Mutational analysis of a minibinder against a DUF3224 domain-containing protein

The target was the DUF3224 domain-containing protein from a Rhodothermales bacterium.

Target sequence: MSIRALCPFDITEWNETPYGESEGGPRLARTVVRKLFRGDLDGESSAEVLMCQADADNLSAGAGYVASEQVEGSLHGRRGSFVMQHGALAGPSMEPTTFGQIVPGSGTRELQGISGTVEIERTPDGAHILTLDYSLE

Starting binder sequence: MKKRYTNLVFETKDGEKAFFVWLSEEGEVNIEYEDKNGGAPLIARSVKIEEELDLDNEEELIEKAKEILEKYGEEDVELVLLVKFVKE

Computed backbone of the complex, before any changes:
């Protein structure tokens, strides 16, 4: 039986570092993103993100990212930490795809045994929401 | 410490894509992109501009955000929302 958590968040830090050398090729970047959560999760996170933009001068030409993100705080009153990994791909003529899961075995303290899925959404006004559908075992 | 941001949301004319431009007083710029079919945000670009911004001057913010989107290939966008945030 899974439990749903709705966790609005703010991005509090975004440190993007381009890497690799490619003239005329895609833009690659390593980004550290920090977040502050509220709602069903009271806590913070740090994500290591690898990003690719197919055309550095055209934001919608195609893009993707993968992220590994450690969350620490209180989820539905249970204190601990866990790791979630997620990503997305999109292109001009393609259906976008996403993935997001809590890494099994990554939970600590009261969150030991947590597993489930991760989805990141945006409200029409631009605010960010993390949705977790998780189980504890 | 608290930081003030303004988020400007633009949509393409056909309504299929959205760009979320976050601007801080210190000139930090984060651009997020969303294709309405996927629902998941794609983090598009983070830059720092060499100027401070007056977050109470909405005309200046709109013009700056459009200039930035144009630099990255997006010219036919319409502002649909402007929201002020305070982040801790």
């Amino acid at each position: 039986m899974s439990i749903r958590a709705l966790c609005p968040f703010d991005i509090t830090e975004w440190n993007e570092t381009p890497y690799g050398e490619s003239e005329g090729g895609p833009r690659l970047a390593r980004t550290v993103v920090r977040k502050l959560f509220r709602g069903d999760l009271d806590g913070e996170s740090s994500a290591e993100v690898l990003m690719c933009q197919a055309d550095a001068d055209n934001l919608s030409a195609g893009a993707g990212y993968v992220a590994s993100e450690q969350v620490e705080g209180s989820l539905h009153g249970r204190r601990g930490s866990f790791v979630m990994q997620h990503g997305a791909l999109a292109g001009p003529s393609m259906e976008p795809t996403t993935f997001g899961q809590i890494v099994p075995g990554s939970g600590t303290r009261e969150l030991q045994g947590i597993s489930g899925t991760v989805e990141i959404e945006r409200t029409p006004d631009g605010a960010h929401i993390l949705t977790l559908d998780y189980s504890l075992e | 410490m608290k930081k003030r941001y303004t988020n400007l949301v633009f949509e393409t004319k056909d309504g299929e894509k959205a760009f979320f431009v976050w601007l801080s007083e210190e000139g930090e710029v984060n651009i997020e992109y969303e294709d309405k079919n996927g629902g998941a945000p794609l983090i598009a670009r983070s830059v720092k501009i060499e100027e401070e911004l007056d977050l109470d001057n909405e005309e200046e913010l709109i013009e700056k955000a459009k200039e930035i989107l144009e630099k990255y290939g997006e010219e036919d966008v319409e502002l649909v929302l402007l929201v002020k945030f305070v982040k801790e």

All structures and binding effects described here were predicted by computation, and none was measured in a laboratory.

The first candidate carried Y33→R in strand 3 of the binder. The starting design could not be placed reliably on the target, so Y33 had no assignable contacts. Predicted affinity rose, and the candidate became the incumbent, the design on which further mutations were made. R33 hydrogen-bonded to the backbone of target L59 and A61 and lay against target S60. Arginine can donate hydrogen bonds to several carbonyls at once, which probably helped anchor this target loop.

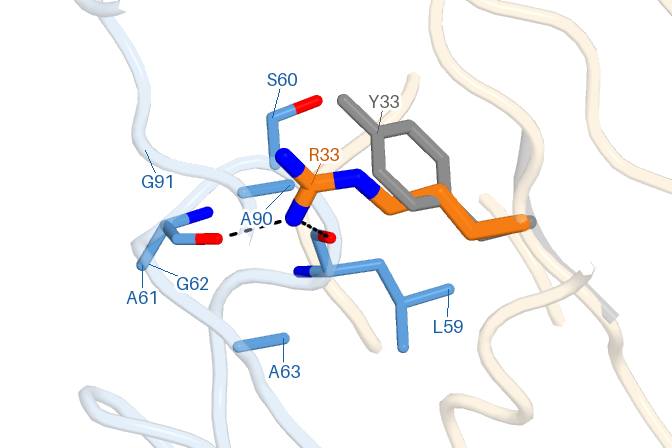
Y33→R near target L59, S60 and A61, with the old side chain in gray, the new one in orange and target residues in blue. Here and below, any dashes link polar atoms that lie close in one sampled model; a bond that most other predictions lack is treated as absent in the text.

L42→Y changed a binder strand 4 leucine that rested against target A63, Y65 and A88. The candidate was predicted to bind more weakly and was set aside. Its position on the target became uncertain, suggesting that this largely nonpolar patch accommodated leucine more readily than a longer, rigid ring with a polar tip.

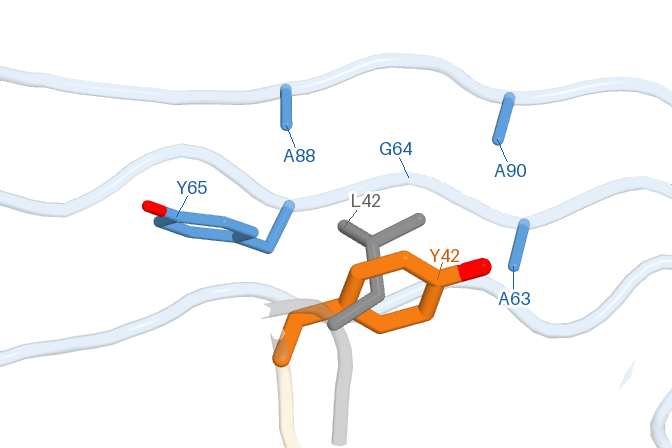
L42→Y, superimposed on the incumbent's pose, with target A63, Y65 and A88.

In binder strand 3, E32→W replaced a glutamate that lay against target R122, formed a salt bridge with it and hydrogen-bonded to target H128. Predicted affinity fell sharply, and E32 was retained. No dependable binding arrangement emerged. Tryptophan has neither the charge nor the acceptor oxygens of a carboxylate, so lost polar pairing was a likely cause, perhaps compounded by bulk.

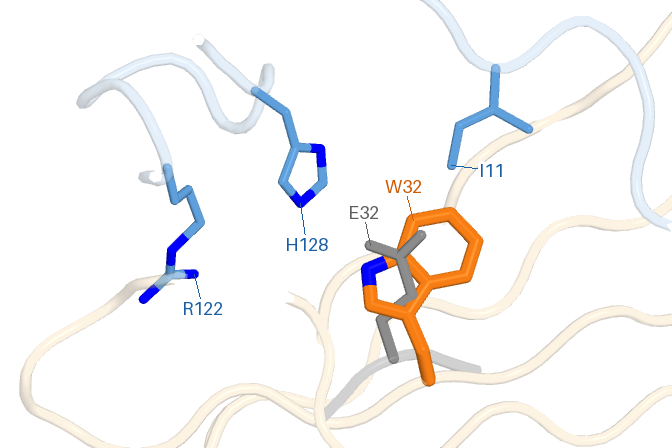
E32→W with target I11, R122 and H128.

The next candidate carried K87→S in binder strand 5, where the lysine contacted target D10 and hydrogen-bonded to the backbone of target I11. Predicted affinity was essentially unchanged, and the incumbent stayed. S87 only grazed D10, and binder S46 lost its packing and backbone hydrogen bond with target E16. These interactions appeared to contribute little overall.

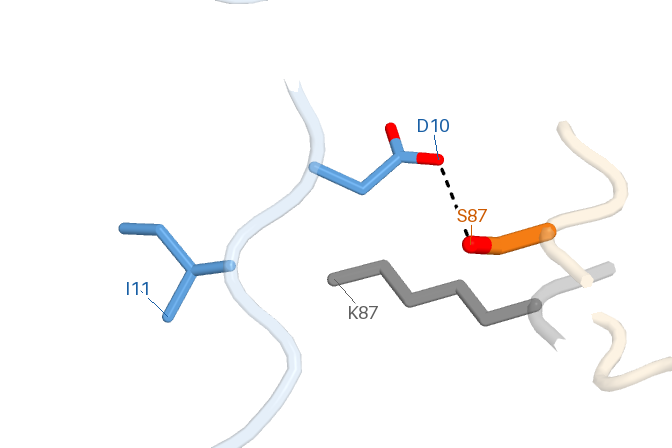
K87→S beside target D10 and I11.

A44→K altered a binder strand 4 alanine whose backbone hydrogen-bonded to target Q53. This candidate was predicted to bind much more weakly and was discarded. The complex was no longer well defined. Because lysine could in principle make the same backbone bond, the penalty probably came from fitting a long, charged side chain where a methyl group had been.

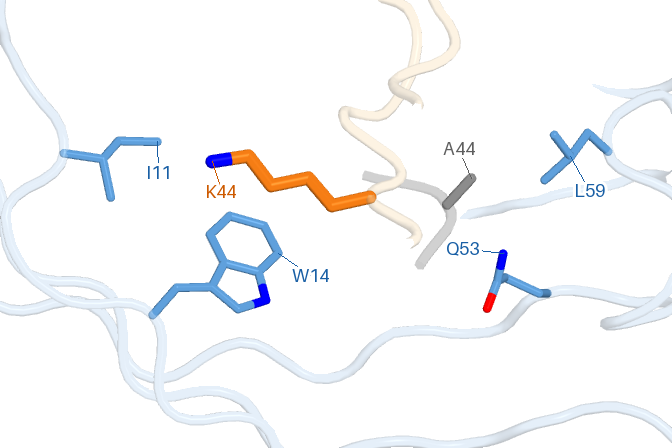
A44→K among target I11, W14, Q53 and L59.

G38→S added a side chain to a binder loop glycine that made only glancing contact with target P96. Predicted affinity stayed about level, and the mutation was not adopted. S38 sat more fully against P96, while packing was lost between binder E32 and target R122 and between binder K87 and target D10. The gain and losses may have offset each other.

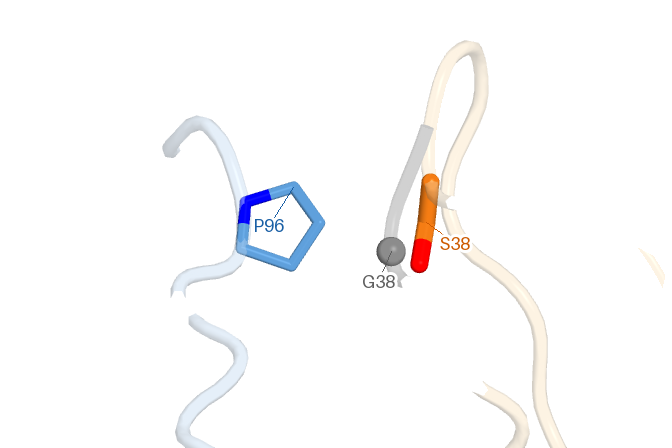
G38→S next to target P96.

R33→V exchanged the binder arginine that contacted target S60 and hydrogen-bonded to the backbone of target L59 and A61. Predicted affinity fell steeply, so arginine remained. The valine variant could not be positioned with confidence. Although valine generally suits strands, its short hydrocarbon side chain presumably could not replace the bonds to the target loop.

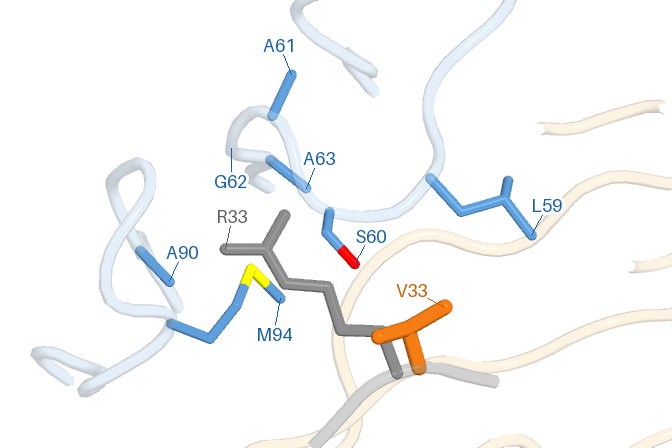
R33→V with the target segment from L59 to A63.

R33→F put an aromatic ring in place of the same binder arginine, with its contacts to target L59, S60 and A61. The candidate was predicted to bind more weakly and was dropped. Like the tyrosine and valine versions, it lacked a clear binding mode. Together, these variants suggested that the position depended on arginine's reach and hydrogen-bond donors, for which bulk alone was no substitute.

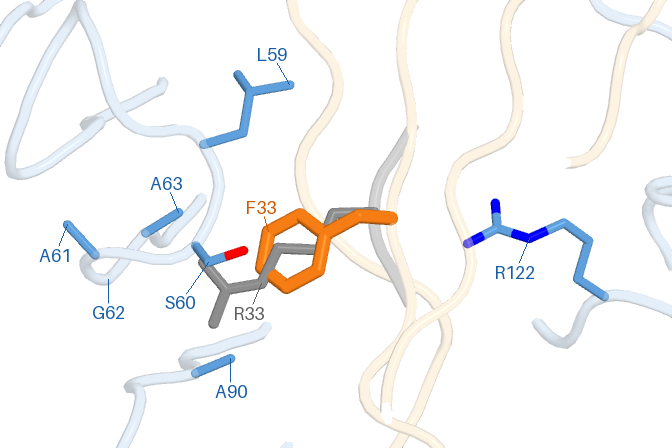
R33→F near target L59, S60, A61 and R122.

E74→D shortened a binder loop glutamate that hydrogen-bonded to both the backbone and the side chain of target S60. Predicted affinity fell, and the incumbent stood. The modelled complex was too uncertain for new contacts to be assigned. Aspartate kept the charge but was one methylene shorter, implying that the carboxylate needed the extra length to reach S60.

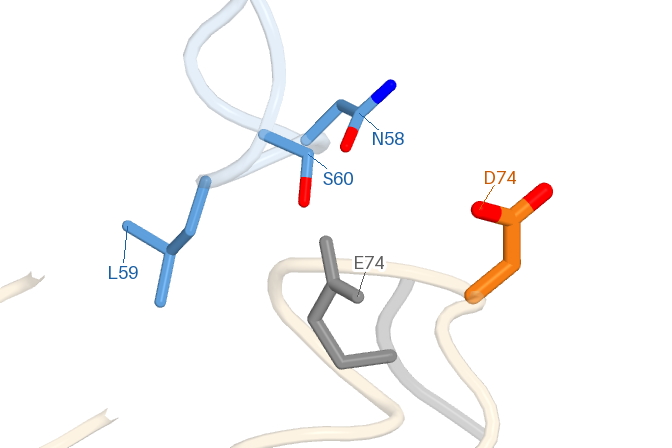
E74→D with target N58, L59 and S60.

A40→P changed a binder loop alanine that lightly brushed target Y65, A88, T98 and I120. This candidate was predicted to bind more weakly and was not kept. P40 settled against T98, but binder V83 lost contact with target D125. The contacts gave no clear explanation, though proline's restricted backbone may have shifted the loop unfavorably.

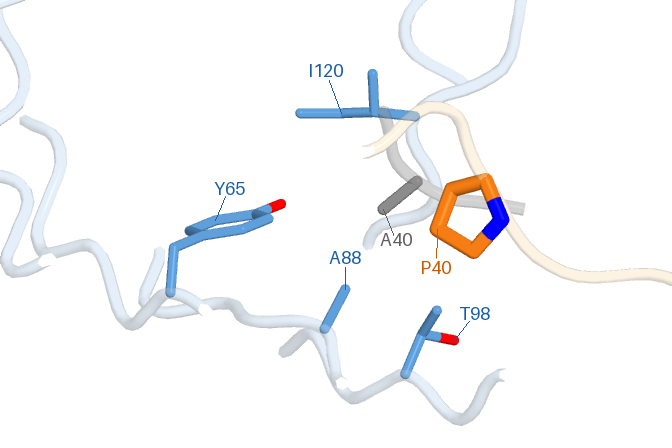
A40→P among target Y65, A88, T98 and I120.

In binder strand 2, F20→A removed a ring that lay against target R122 and G126. Predicted affinity fell, and phenylalanine was retained. A20 scarcely reached R122. Binder P41 gained contact with target E121, but binder E32 and V83 no longer packed against target R122 and D125, respectively. The ring probably both covered this surface and helped position R122 for its other partners.

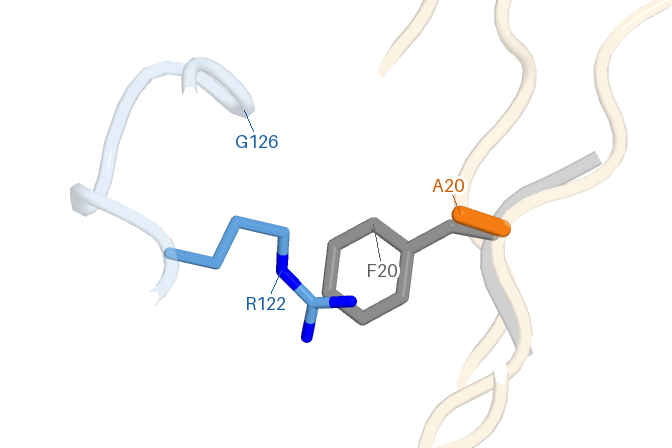
F20→A beside target R122 and G126.

Y72→W enlarged a tyrosine in binder helix 1 that leaned on target L59 and shared a backbone-to-backbone hydrogen bond with it. The candidate was predicted to bind more weakly, leaving the incumbent in place. It had no reliable orientation on the target, possibly because the wider indole could not fit beside L59 while the backbones stayed paired.

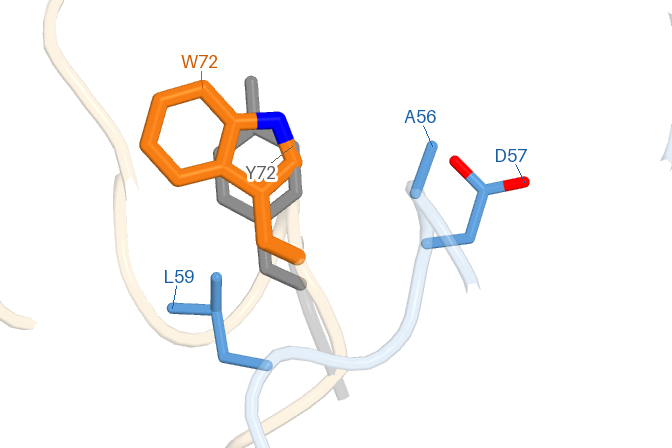
Y72→W with target A56, D57 and L59.

K17→R conserved the charge of a binder strand 2 lysine that rested on target S60. Predicted affinity rose, and this candidate, carrying both R17 and R33, became the incumbent. R17 kept the packing and added a hydrogen bond to S60. Elsewhere, binder A40 came against target T98, and binder K87 lost its bond to the backbone of target I11. The guanidinium group plausibly reinforced the hold on the loop already engaged by binder R33 and E74.

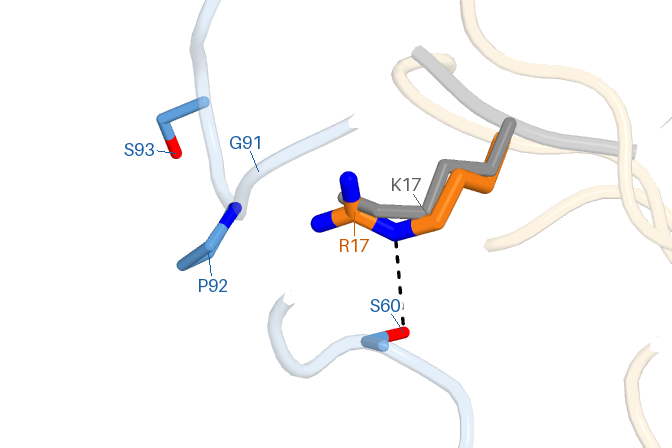
K17→R near target S60, G91, P92 and S93.

Y72→R was made on the new incumbent, in which the binder tyrosine still had its packing and backbone hydrogen bond with target L59. Predicted affinity fell, and Y72 was kept. R72 preserved both interactions, but contacts shifted around binder strand 4. Binder I43 left target W14 for target A63 and G64, binder A44 met W14, and binder A40 and L42 lost target T98 and A88, respectively. The local contacts did not explain the decline, although tyrosine may have seated the binder better than either arginine or tryptophan.

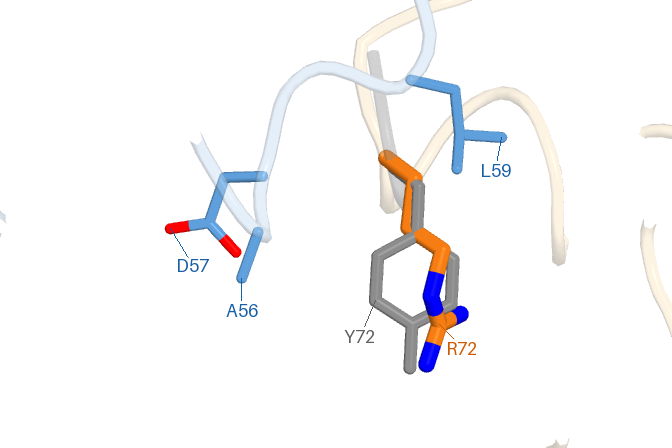
Y72→R with target A56, D57 and L59.

P41→N replaced a binder loop proline that lay along target I120, E121 and R122. The candidate was predicted to bind far more weakly and was rejected. No trustworthy placement was found for it. Proline probably supplied both a nonpolar surface and a stiff approach to binder strand 4, neither of which the more flexible, polar asparagine would provide.

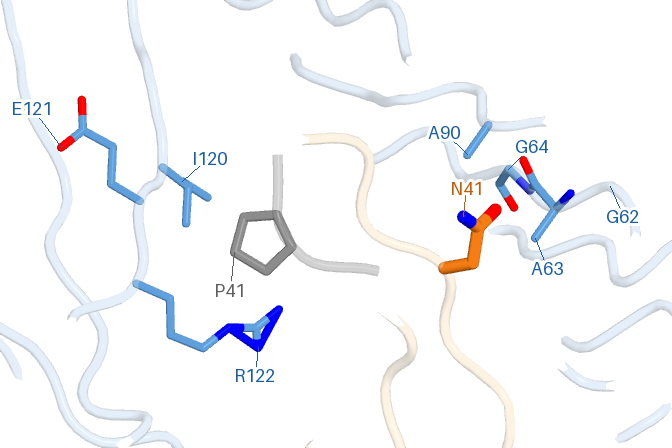
P41→N, overlaid on the incumbent's pose, with target I120, E121 and R122.

R33→V was then tested in the binder that contained R17, where R33 still touched target S60 and bonded to the backbone of target L59 and A61. Predicted affinity again fell sharply, and the incumbent was unchanged. The binding mode was once more unresolved, suggesting that R17 could not compensate for R33 even though both reached the same target loop.

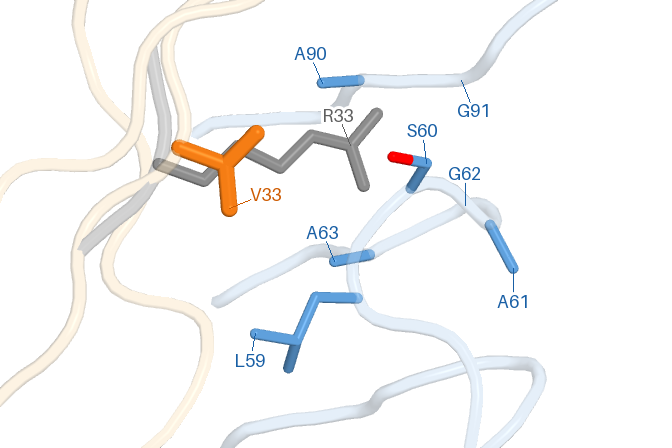
R33→V near target L59, S60, A61 and G91.

I43→P changed a binder strand 4 isoleucine that contacted target W14 and M51. The candidate was predicted to bind more tightly and became the incumbent. P43 kept both contacts and added one with target Y65. Proline often disrupts strands because it lacks a backbone amide hydrogen, but here its compact ring apparently fitted the hydrophobic cluster and may also have stiffened the segment.

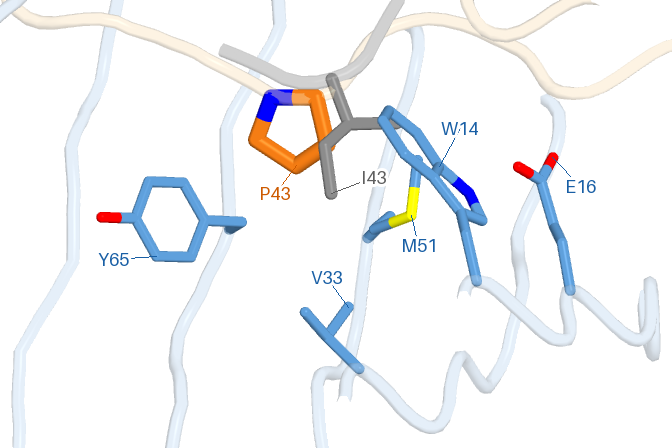
I43→P among target W14, M51 and Y65.

This incumbent was the best design overall. It combined K17→R, Y33→R and I43→P and was predicted to bind far more tightly than the starting design, although its interface was modelled with only moderate confidence.

Final binder sequence: MKKRYTNLVFETKDGERAFFVWLSEEGEVNIEREDKNGGAPLPARSVKIEEELDLDNEEELIEKAKEILEKYGEEDVELVLLVKFVKE

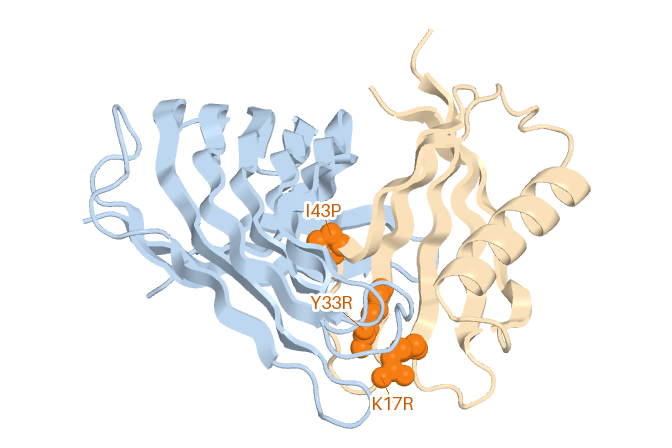
The whole final complex, with the target in pale blue, the binder in pale orange and the side chains that differ from the start as orange spheres.

Taken together, the predictions favored a binder that held the target loop from L59 to A61 with long, hydrogen-bonding side chains. Arginine was preferred at binder position 33 and glutamate at 74, with tyrosine at 72 against target L59. Arginine also outperformed lysine at binder position 17. In the final model it still rested on target S60, but its hydrogen bond went to the backbone of target G91, so its exact partner was less certain.

Around target R122, the predictions favored a carboxylate at binder position 32, an aromatic ring at 20 and proline at 41. Across the target surface formed by W14, M51, Q53, Y65 and A88, they favored small to medium nonpolar residues, namely binder L42, P43 and A44. Binder positions 38 and 87 accepted serine with little predicted effect. The changes to avoid were shortening the side chains that reached the target loop, removing the partners of target R122, and introducing a larger ring at binder position 42 or 72 or a long cationic residue at 44 or 72. Proline had to be judged site by site, since the predictions favored it at binder positions 41 and 43 but preferred alanine at 40.